User: Which surface of this NIL domain-containing protein from an unclassified Sphingopyxis does the nanobody cover?

Target: MTRQFRIVAYPDPQTLPRIIGVFAQRSLIPATLAARLCDGMVQIEVGFDDLDPATAAIVTAKLHEAVLVASARCDVIENAEDGCGAPATPTAAAA

Starting nanobody: QVQLQESGGGLVQAGGSLRLSCVASGRSLSTLTMVWFRQAPGKERKFVAAIKRSRTRYAESVKGRFTISRDNAKNTVHLQMNSLKPEDTAVYYCHSRDPETYEDYWGKGTQVTVSS

Predicted starting complex, target first:
């Protein structure tokens, strides 16, 4: 089951290192990682091919603690491939 | 429903100071991240400073000159701007995002103009 974190954050040189650090501190290796600056905010997507729901909830809560994170959520993608194939249809995830 | 209202902008000479305020209604600010942005004419909106509880962050261009603070009793966030430069000229916006509903709250902005 594929999970994708969708994070909206404030633009600062420390934004990406701090966000990626949340995953690294839990020894998580993303399958996909994308970030872009859009409308003065950093939009970050971090995907995992096999992440248990309890860990996803803990990471989401940790992201919400960061001062530079405006919002974070984790979506579930049902038809996921190894991150290199056709896009899956997302479903709502528990926050 | 959260509404944000900025005040305290104006015209000031370089080297001067201004204090901006952002008053919120409809919700306590005490647990929210409150953020100041600024936008110069023809430019993109840029991050200035953020406060969440007691933690603060500043854009590099304003570190040491600007101070963000919060008065929970008045449901107000302040931006103290010292040593102002012409480059600080912009409309300043107060912002917050609801962490549960993901709704963005923006003020209408207050003009700050710094003359040489």
């Amino acid at each position: 089951m594929t999970r994708q974190f969708r994070i909206v954050a404030y633009p600062d040189p420390q934004t990406l290192p701090r966000i990626i650090g949340v995953f690294a501190q839990r020894s998580l290796i993303p399958a996909t990682l994308a970030a872009r600056l859009c409308d003065g905010m950093v939009q970050i997507e971090v995907g995992f091919d096999d992440l248990d729901p309890a860990t996803a909830a803990i990471v989401t809560a940790k992201l919400h603690e960061a001062v530079l994170v405006a919002s974070a959520r984790c979506d579930v993608i049902e038809n996921a491939e190894d991150g290199c194939g056709a896009p899956a249809t997302p479903t709502a995830a528990a926050a | 429903q959260v509404q944000l209202q900025e005040s305290g902008g104006g015209l000031v000479q370089a080297g001067g100071s201004l204090r901006l305020s952002c008053v919120a209604s409809g919700r306590s600010l005490s647990t929210l991240t409150m953020v100041w942005f600024r936008q110069a004419p023809g430019k993109e909106r840029k991050f200035v400073a953020a406060i969440k509880r007691s933690r603060t962050r500043y854009a590099e261009s304003v570190k040491g000159r600007f101070t963000i603070s919060r008065d929970n009793a008045k449901n107000t966030v302040h931006l103290q701007m010292n040593s102002l430069k012409p480059e600080d000229t912009a409309v300043y916006y107060c912002h917050s995002r609801d962490p549960e509903t993901y709704e963005d709250y923006w003020g209408k902005g207050t003009q700050v103009t710094v003359s040489s």

Model: It covers two target loops and the neighboring strands and helices. Numbering runs sequentially along each chain, without an antibody scheme. Binder T33, V35, F37, F47 and H95 surround target Y10, CDR2 lies against target V67 and L68, and CDR3 reaches target V8, A70 and S71. The structures, and every verdict on whether binding rises, falls or holds, are computed rather than measured.

User: Call the best design at each step the parent. What does K52N do in CDR2?

Model: Predicted affinity decreases. The lysine hydrogen-bonds to the backbone of target H64 and rests against V67. Asparagine may be too short to do the same, but this design has no reliable pose to check.

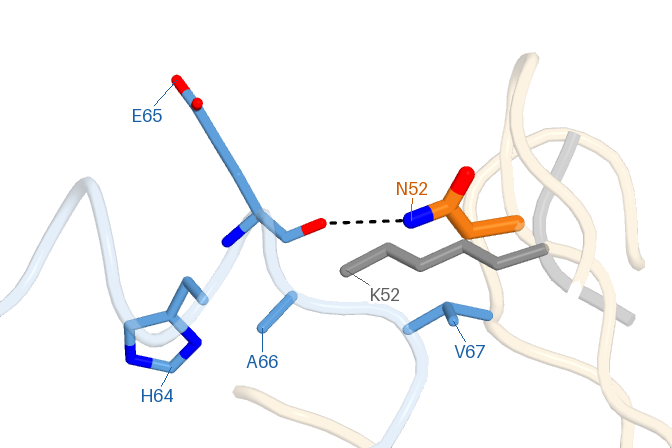
K52N near target H64 and V67, with the old side chain gray, the new one orange and target residues blue. Each close-up shows one of several predicted models, with close polar atoms joined by dashes; the text follows the consensus of the predictions, so the two can differ.

User: What about V35T+R97W?

Model: This pair decreases predicted affinity. In the parent, CDR1's V35 touches target Y10, while CDR3's R97 lies along target V8, A70 and S71, hydrogen-bonding to the serine. Added polarity at 35 or bulk at 97 could be responsible, though the new placement is uncertain.

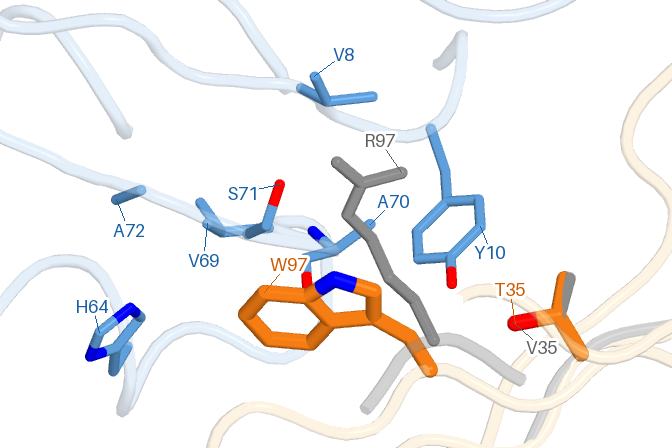
V35T+R97W laid onto the parent's pose, near target V8, Y10 and S71.

User: And T33F+R97Q?

Model: Predicted affinity decreases. CDR1's small T33 sits against target Y10, where phenylalanine might crowd the fit, and glutamine shortens the side chain facing target S71. No dependable pose shows what either does.

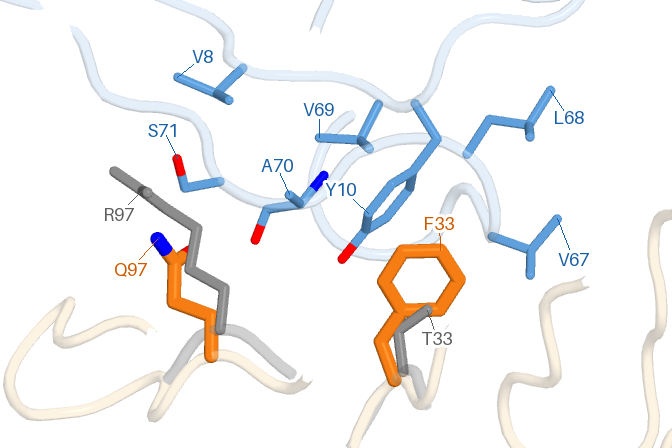
T33F+R97Q overlaid on the parent's pose, beside target Y10, V67 and S71.

User: How does R57L+Y102Q fare?

Model: It decreases predicted affinity, so the starting design remains the parent. CDR2's R57 touches target R18, V67 and L68, and CDR3's Y102 touches target S71 and R73. Leucine removes a positive charge beside target R18, which sounds helpful, but the resulting complex is too uncertain to explain the loss.

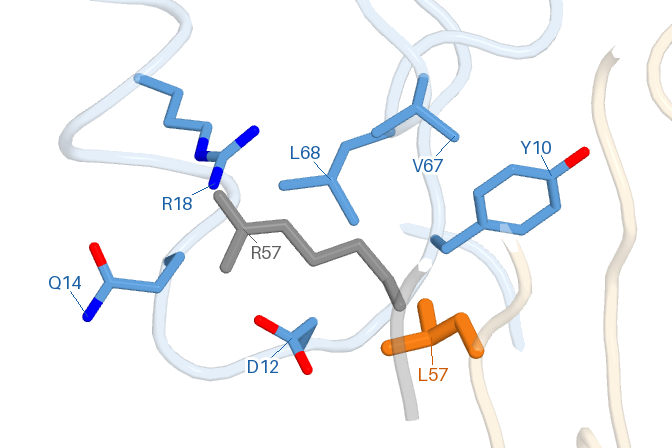
R57L with target R18, V67 and L68.

User: What happens with R97M+E100Y in CDR3?

Model: Predicted affinity increases greatly, and this becomes the parent. M97 gives up arginine's hydrogen bond but still covers target V8, A70 and S71, a largely nonpolar patch that plausibly suits methionine. Y100 rests against target H64, whereas glutamate has no stable partner.

Elsewhere, binder T33 and K52 gain hydrogen bonds to the backbones of target V67 and A66, respectively, and binder R57 trades contact with target V67 for D12. This comparison cannot divide the credit between the changes.

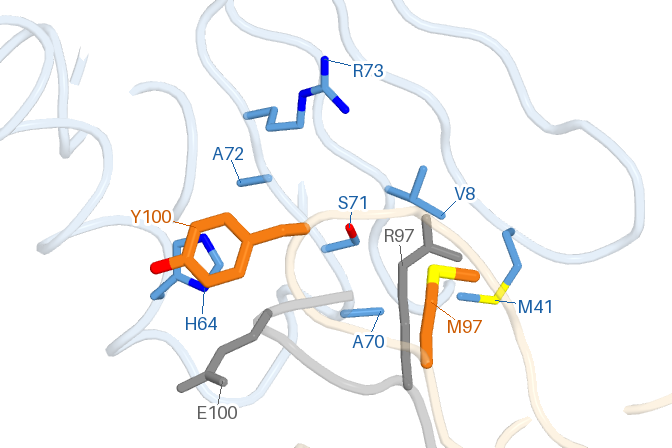
R97M+E100Y with target V8, H64, A70 and S71.

User: What follows from K52I+Y100E?

Model: A large decrease in predicted affinity. The parent's K52 hydrogen-bonds to the backbone at target H64, A66 and V69, which isoleucine's side chain cannot do. Glutamate also removes the ring lying on target H64. Either loss could matter, and the design cannot be placed with confidence.

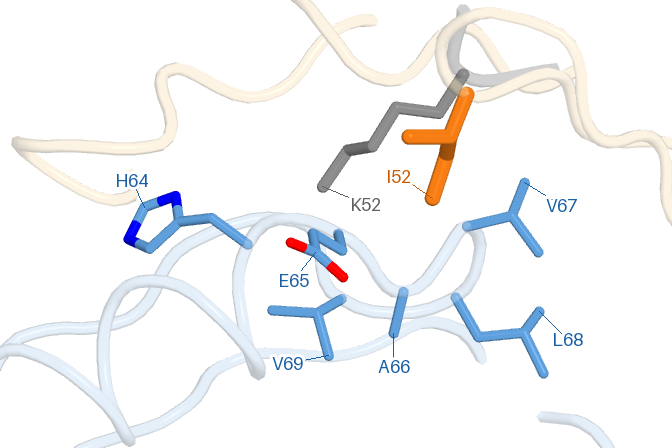
K52I superimposed on the parent's pose, near target H64, A66 and V69.

User: And Y100E alone?

Model: Predicted affinity decreases sharply. Glutamate only grazes target H64, S71 and R73, and binder R57 stops packing against target D12. With the change isolated, tyrosine is clearly favored over glutamate here, perhaps because it covers the histidine without bringing a charge to the interface.

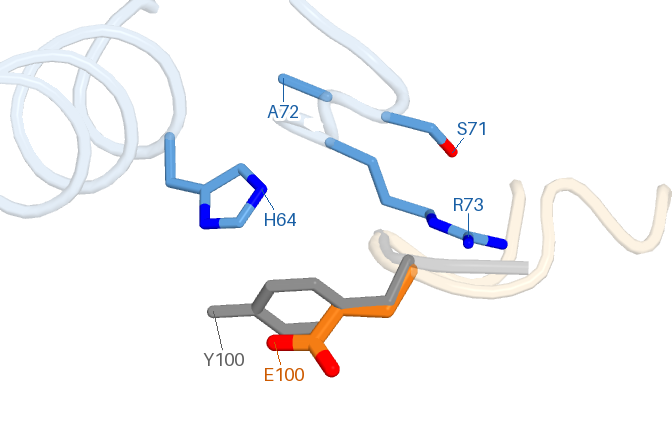
Y100E beside target H64, S71 and R73.

User: What does R57H do?

Model: It increases predicted affinity and is carried forward. Arginine forms a salt bridge with target D12 but sits near the positive target R18. Histidine hydrogen-bonds to both and keeps the packing against target D12, Q14 and L68, while framework F47 gains contact with target D12. A mostly neutral ring that can donate and accept hydrogen bonds seems suited to lying between opposite charges.

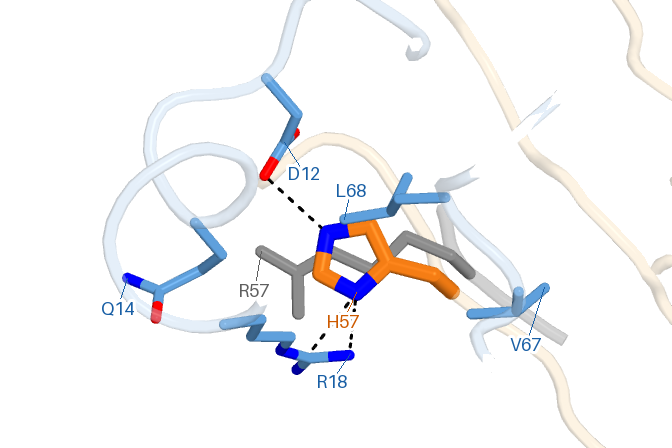
R57H among target D12, Q14, R18 and L68.

User: How about I51Q+Y102F?

Model: Predicted affinity is about the same, and the parent stays. Either residue at CDR2 position 51 only brushes target V67. F102 loses tyrosine's hydrogen bond to the backbone of target R6 but lies against R6, V8, S71 and R73, suggesting the hydroxyl is dispensable.

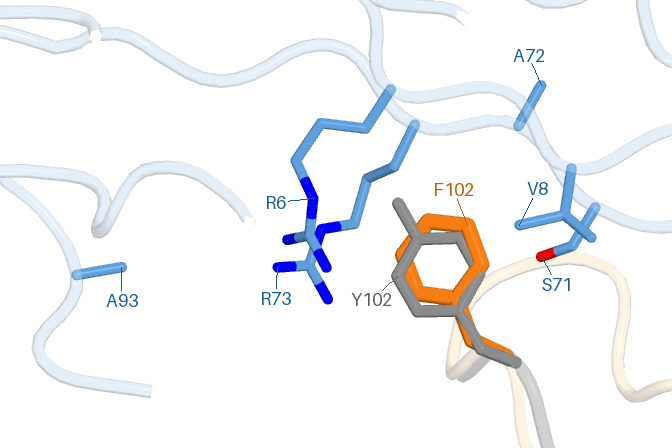
Y102F with target R6, V8, S71 and R73.

User: And H57K?

Model: Predicted affinity decreases. Lysine makes a salt bridge with target D12 and still touches L68, but loses the hydrogen bond to R18 and the packing against Q14. As with arginine, pairing with the acid alone appears less favorable than engaging both charged neighbors.

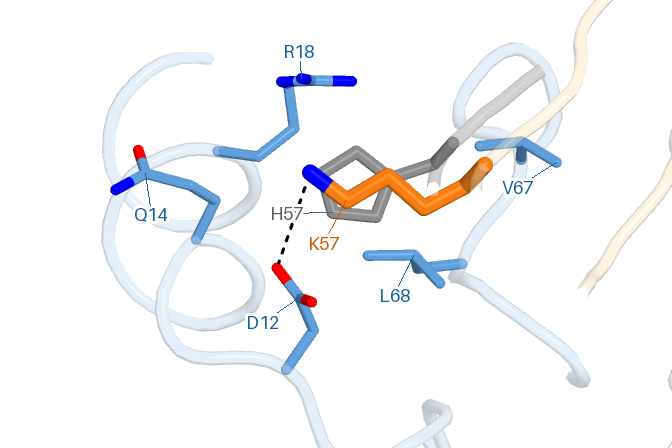
H57K near target D12, Q14 and R18.

User: What comes of K52H+Y100Q?

Model: There is a large decrease in predicted affinity. H52 keeps the hydrogen bond to the backbone of target H64 but misses those to A66 and V69. Q100 loses tyrosine's packing and hydrogen bond with target H64, and binder T33 and P99 lose hydrogen bonds too. Lysine's flexible reach may be hard to replace, although neither change is isolated.

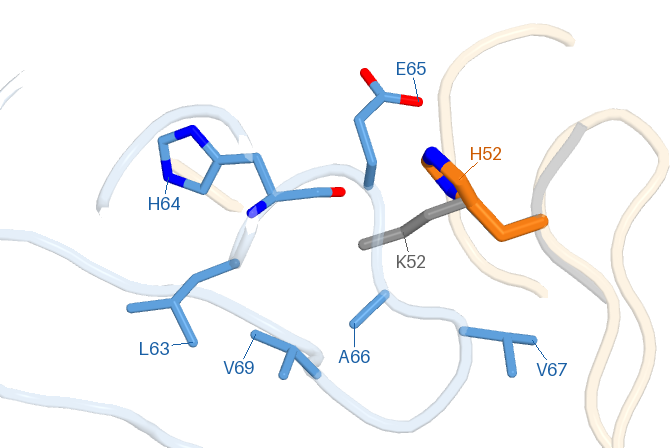
K52H with target H64, E65, A66 and V69.

User: What about A59Y+Y102Q?

Model: Predicted affinity holds roughly steady, so neither is kept. CDR2's A59 scarcely reaches target D12, while tyrosine meets target P13. Q102 hydrogen-bonds to target S71 and still touches V8, but gives up R6 and R73. Gains and losses may cancel.

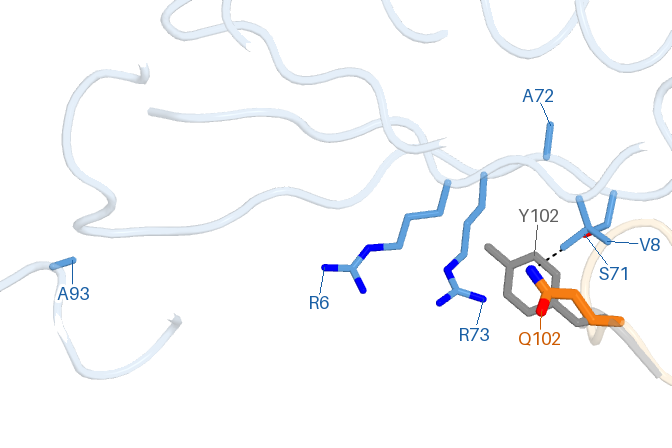
Y102Q beside target R6, V8, S71 and R73.

User: How does H57R+Y102P compare?

Model: It decreases predicted affinity greatly. Arginine restores the salt bridge with target D12 but lacks histidine's bond to target R18. Proline loses tyrosine's strand contacts, only skimming target R73, and may constrain CDR3. Arginine is already the less favored residue at 57, so proline's share is unclear.

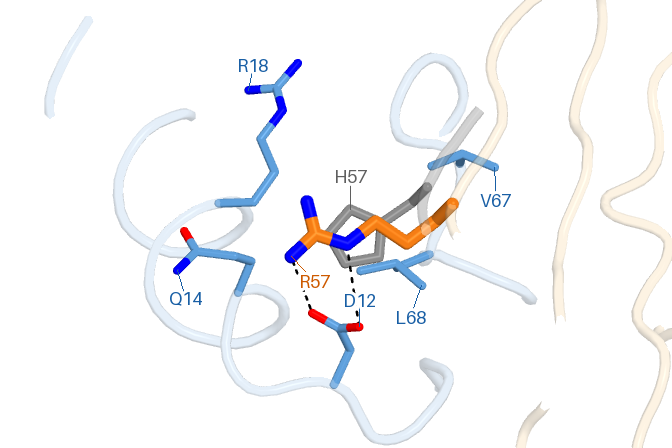
H57R with target D12, R18 and L68.

User: And L32A+Y102E?

Model: Predicted affinity increases, and both changes enter the parent. Neither residue at CDR1 position 32 has a lasting target contact. E102 touches and hydrogen-bonds to target S71, replacing tyrosine's wider coverage, while binder M97 and D98 lose interactions with that serine. The contacts do not readily explain the gain, and neither change can claim it alone.

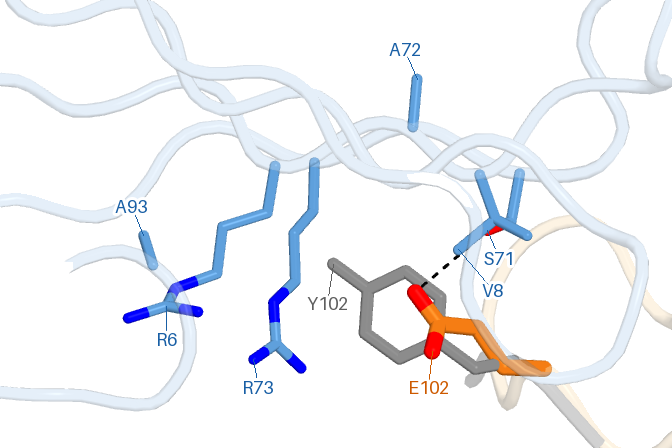
Y102E near target R6, S71 and R73.

User: What does M97F+E102S do?

Model: Predicted affinity decreases steeply. Phenylalanine touches target A70 and S71 but loses methionine's contact with target V8. S102 fails to hold target S71, and binder Y100 comes off target H64. A rigid ring at 97, a shorter side chain at 102, or both may unsettle CDR3.

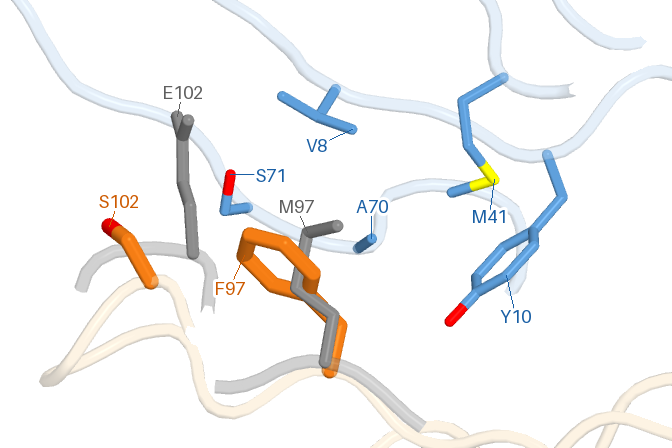
M97F+E102S with target V8, A70 and S71.

User: How about Y58A+S96N?

Model: The pair decreases predicted affinity. CDR2's Y58 and CDR3's S96 only graze target D12 and Y10, respectively, and their replacements make no stable contact. Yet binder T33 loses its hold on target V67, and binder K52 its packing against target A66. The original residues may help position the binding loops.

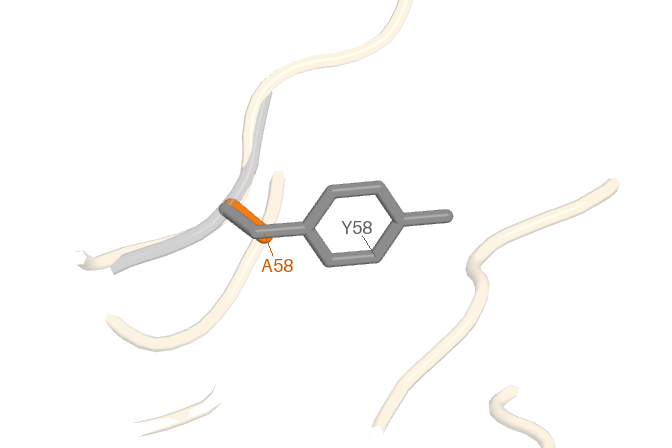
Y58A, with no target residue close enough to be drawn.

User: And H57G+Y58W?

Model: Predicted affinity decreases by a wide margin. Glycine has no side chain to bridge target D12 and R18, and merely brushes target V67. W58, like tyrosine, hardly reaches target D12. Losing histidine is the likelier cause, though tryptophan may contribute.

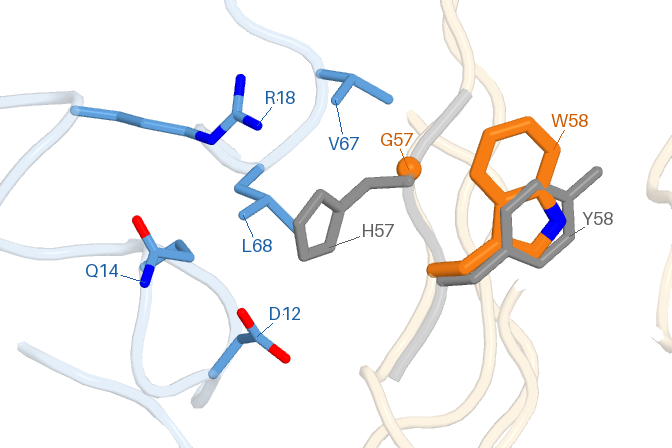
H57G+Y58W beside target D12, R18 and V67.

User: What happens with A59W+Y100Q?

Model: Predicted affinity is essentially unchanged, and the parent stays. W59 lies against target D12 and P13, extending beyond alanine's reach, while Q100 loses contact with target H64. The new packing may offset that loss, or neutral glutamine may simply cost less than glutamate at 100.

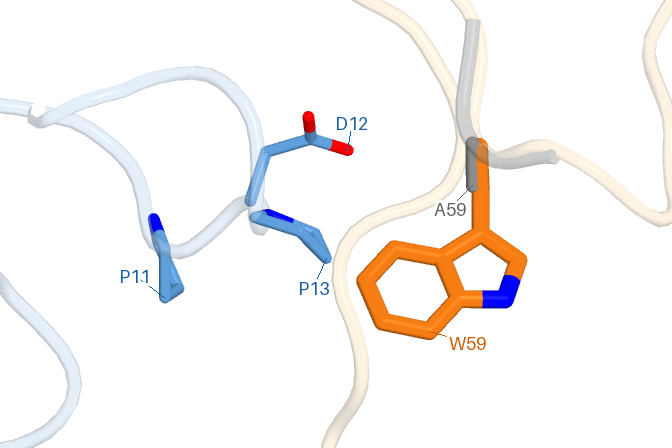
A59W with target P11, D12 and P13.

User: And T33S+Y100F?

Model: These leave predicted affinity about level and are not kept. Serine retains contact with target Y10 and the hydrogen bond to V67's backbone, but loses the V67 packing and the bond to V69. F100 still rests on target H64, suggesting the ring suffices, and binder E102 gains a salt bridge with target R73.

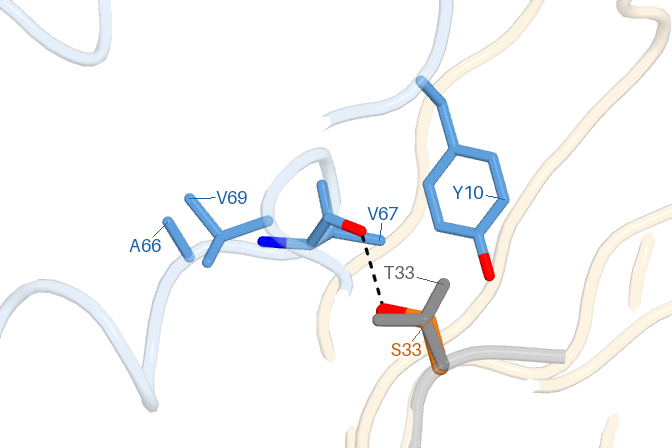
T33S near target Y10, V67 and V69.

User: Which design is best overall?

Model: The one carrying L32A+R57H+R97M+E100Y+Y102E. Its predicted affinity increases greatly over the start, and its interface is modelled with confidence.

Final nanobody: QVQLQESGGGLVQAGGSLRLSCVASGRSLSTATMVWFRQAPGKERKFVAAIKRSRTHYAESVKGRFTISRDNAKNTVHLQMNSLKPEDTAVYYCHSMDPYTEEDYWGKGTQVTVSS

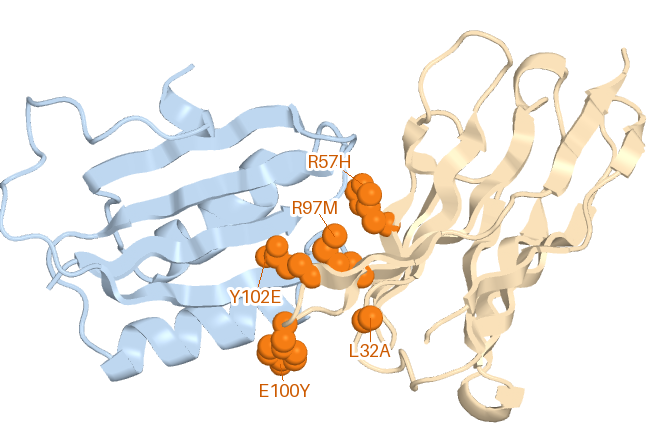
The final complex, with the target pale blue, the binder pale orange and side chains that differ from the start as orange spheres.

User: What does this target want from a binder?

Model: The predictions favor enclosing target Y10 with binder T33, V35, F37, F47 and H95, with a small hydroxyl-bearing residue at 33 also bonding to the target backbone. In CDR2, they favor lysine at 52 to reach the backbone of target H64, A66 and V69, and histidine at 57 to bridge target D12 and R18.

In CDR3, they favor flexible, nonpolar methionine at 97 over target V8 and A70, and an aromatic ring at 100 against target H64, although glutamine is tolerated alongside binder W59. Position 102 is more permissive, with glutamate bonding to target S71 in the best design.

They argue against asparagine at binder position 52, lysine or arginine at 57, and glutamate at 100. On the weaker evidence of paired changes, they also discourage bulky rings at 33 and 97, glycine at 57, proline or serine at 102, and treating binder Y58 and S96 as free to replace just because they make little contact.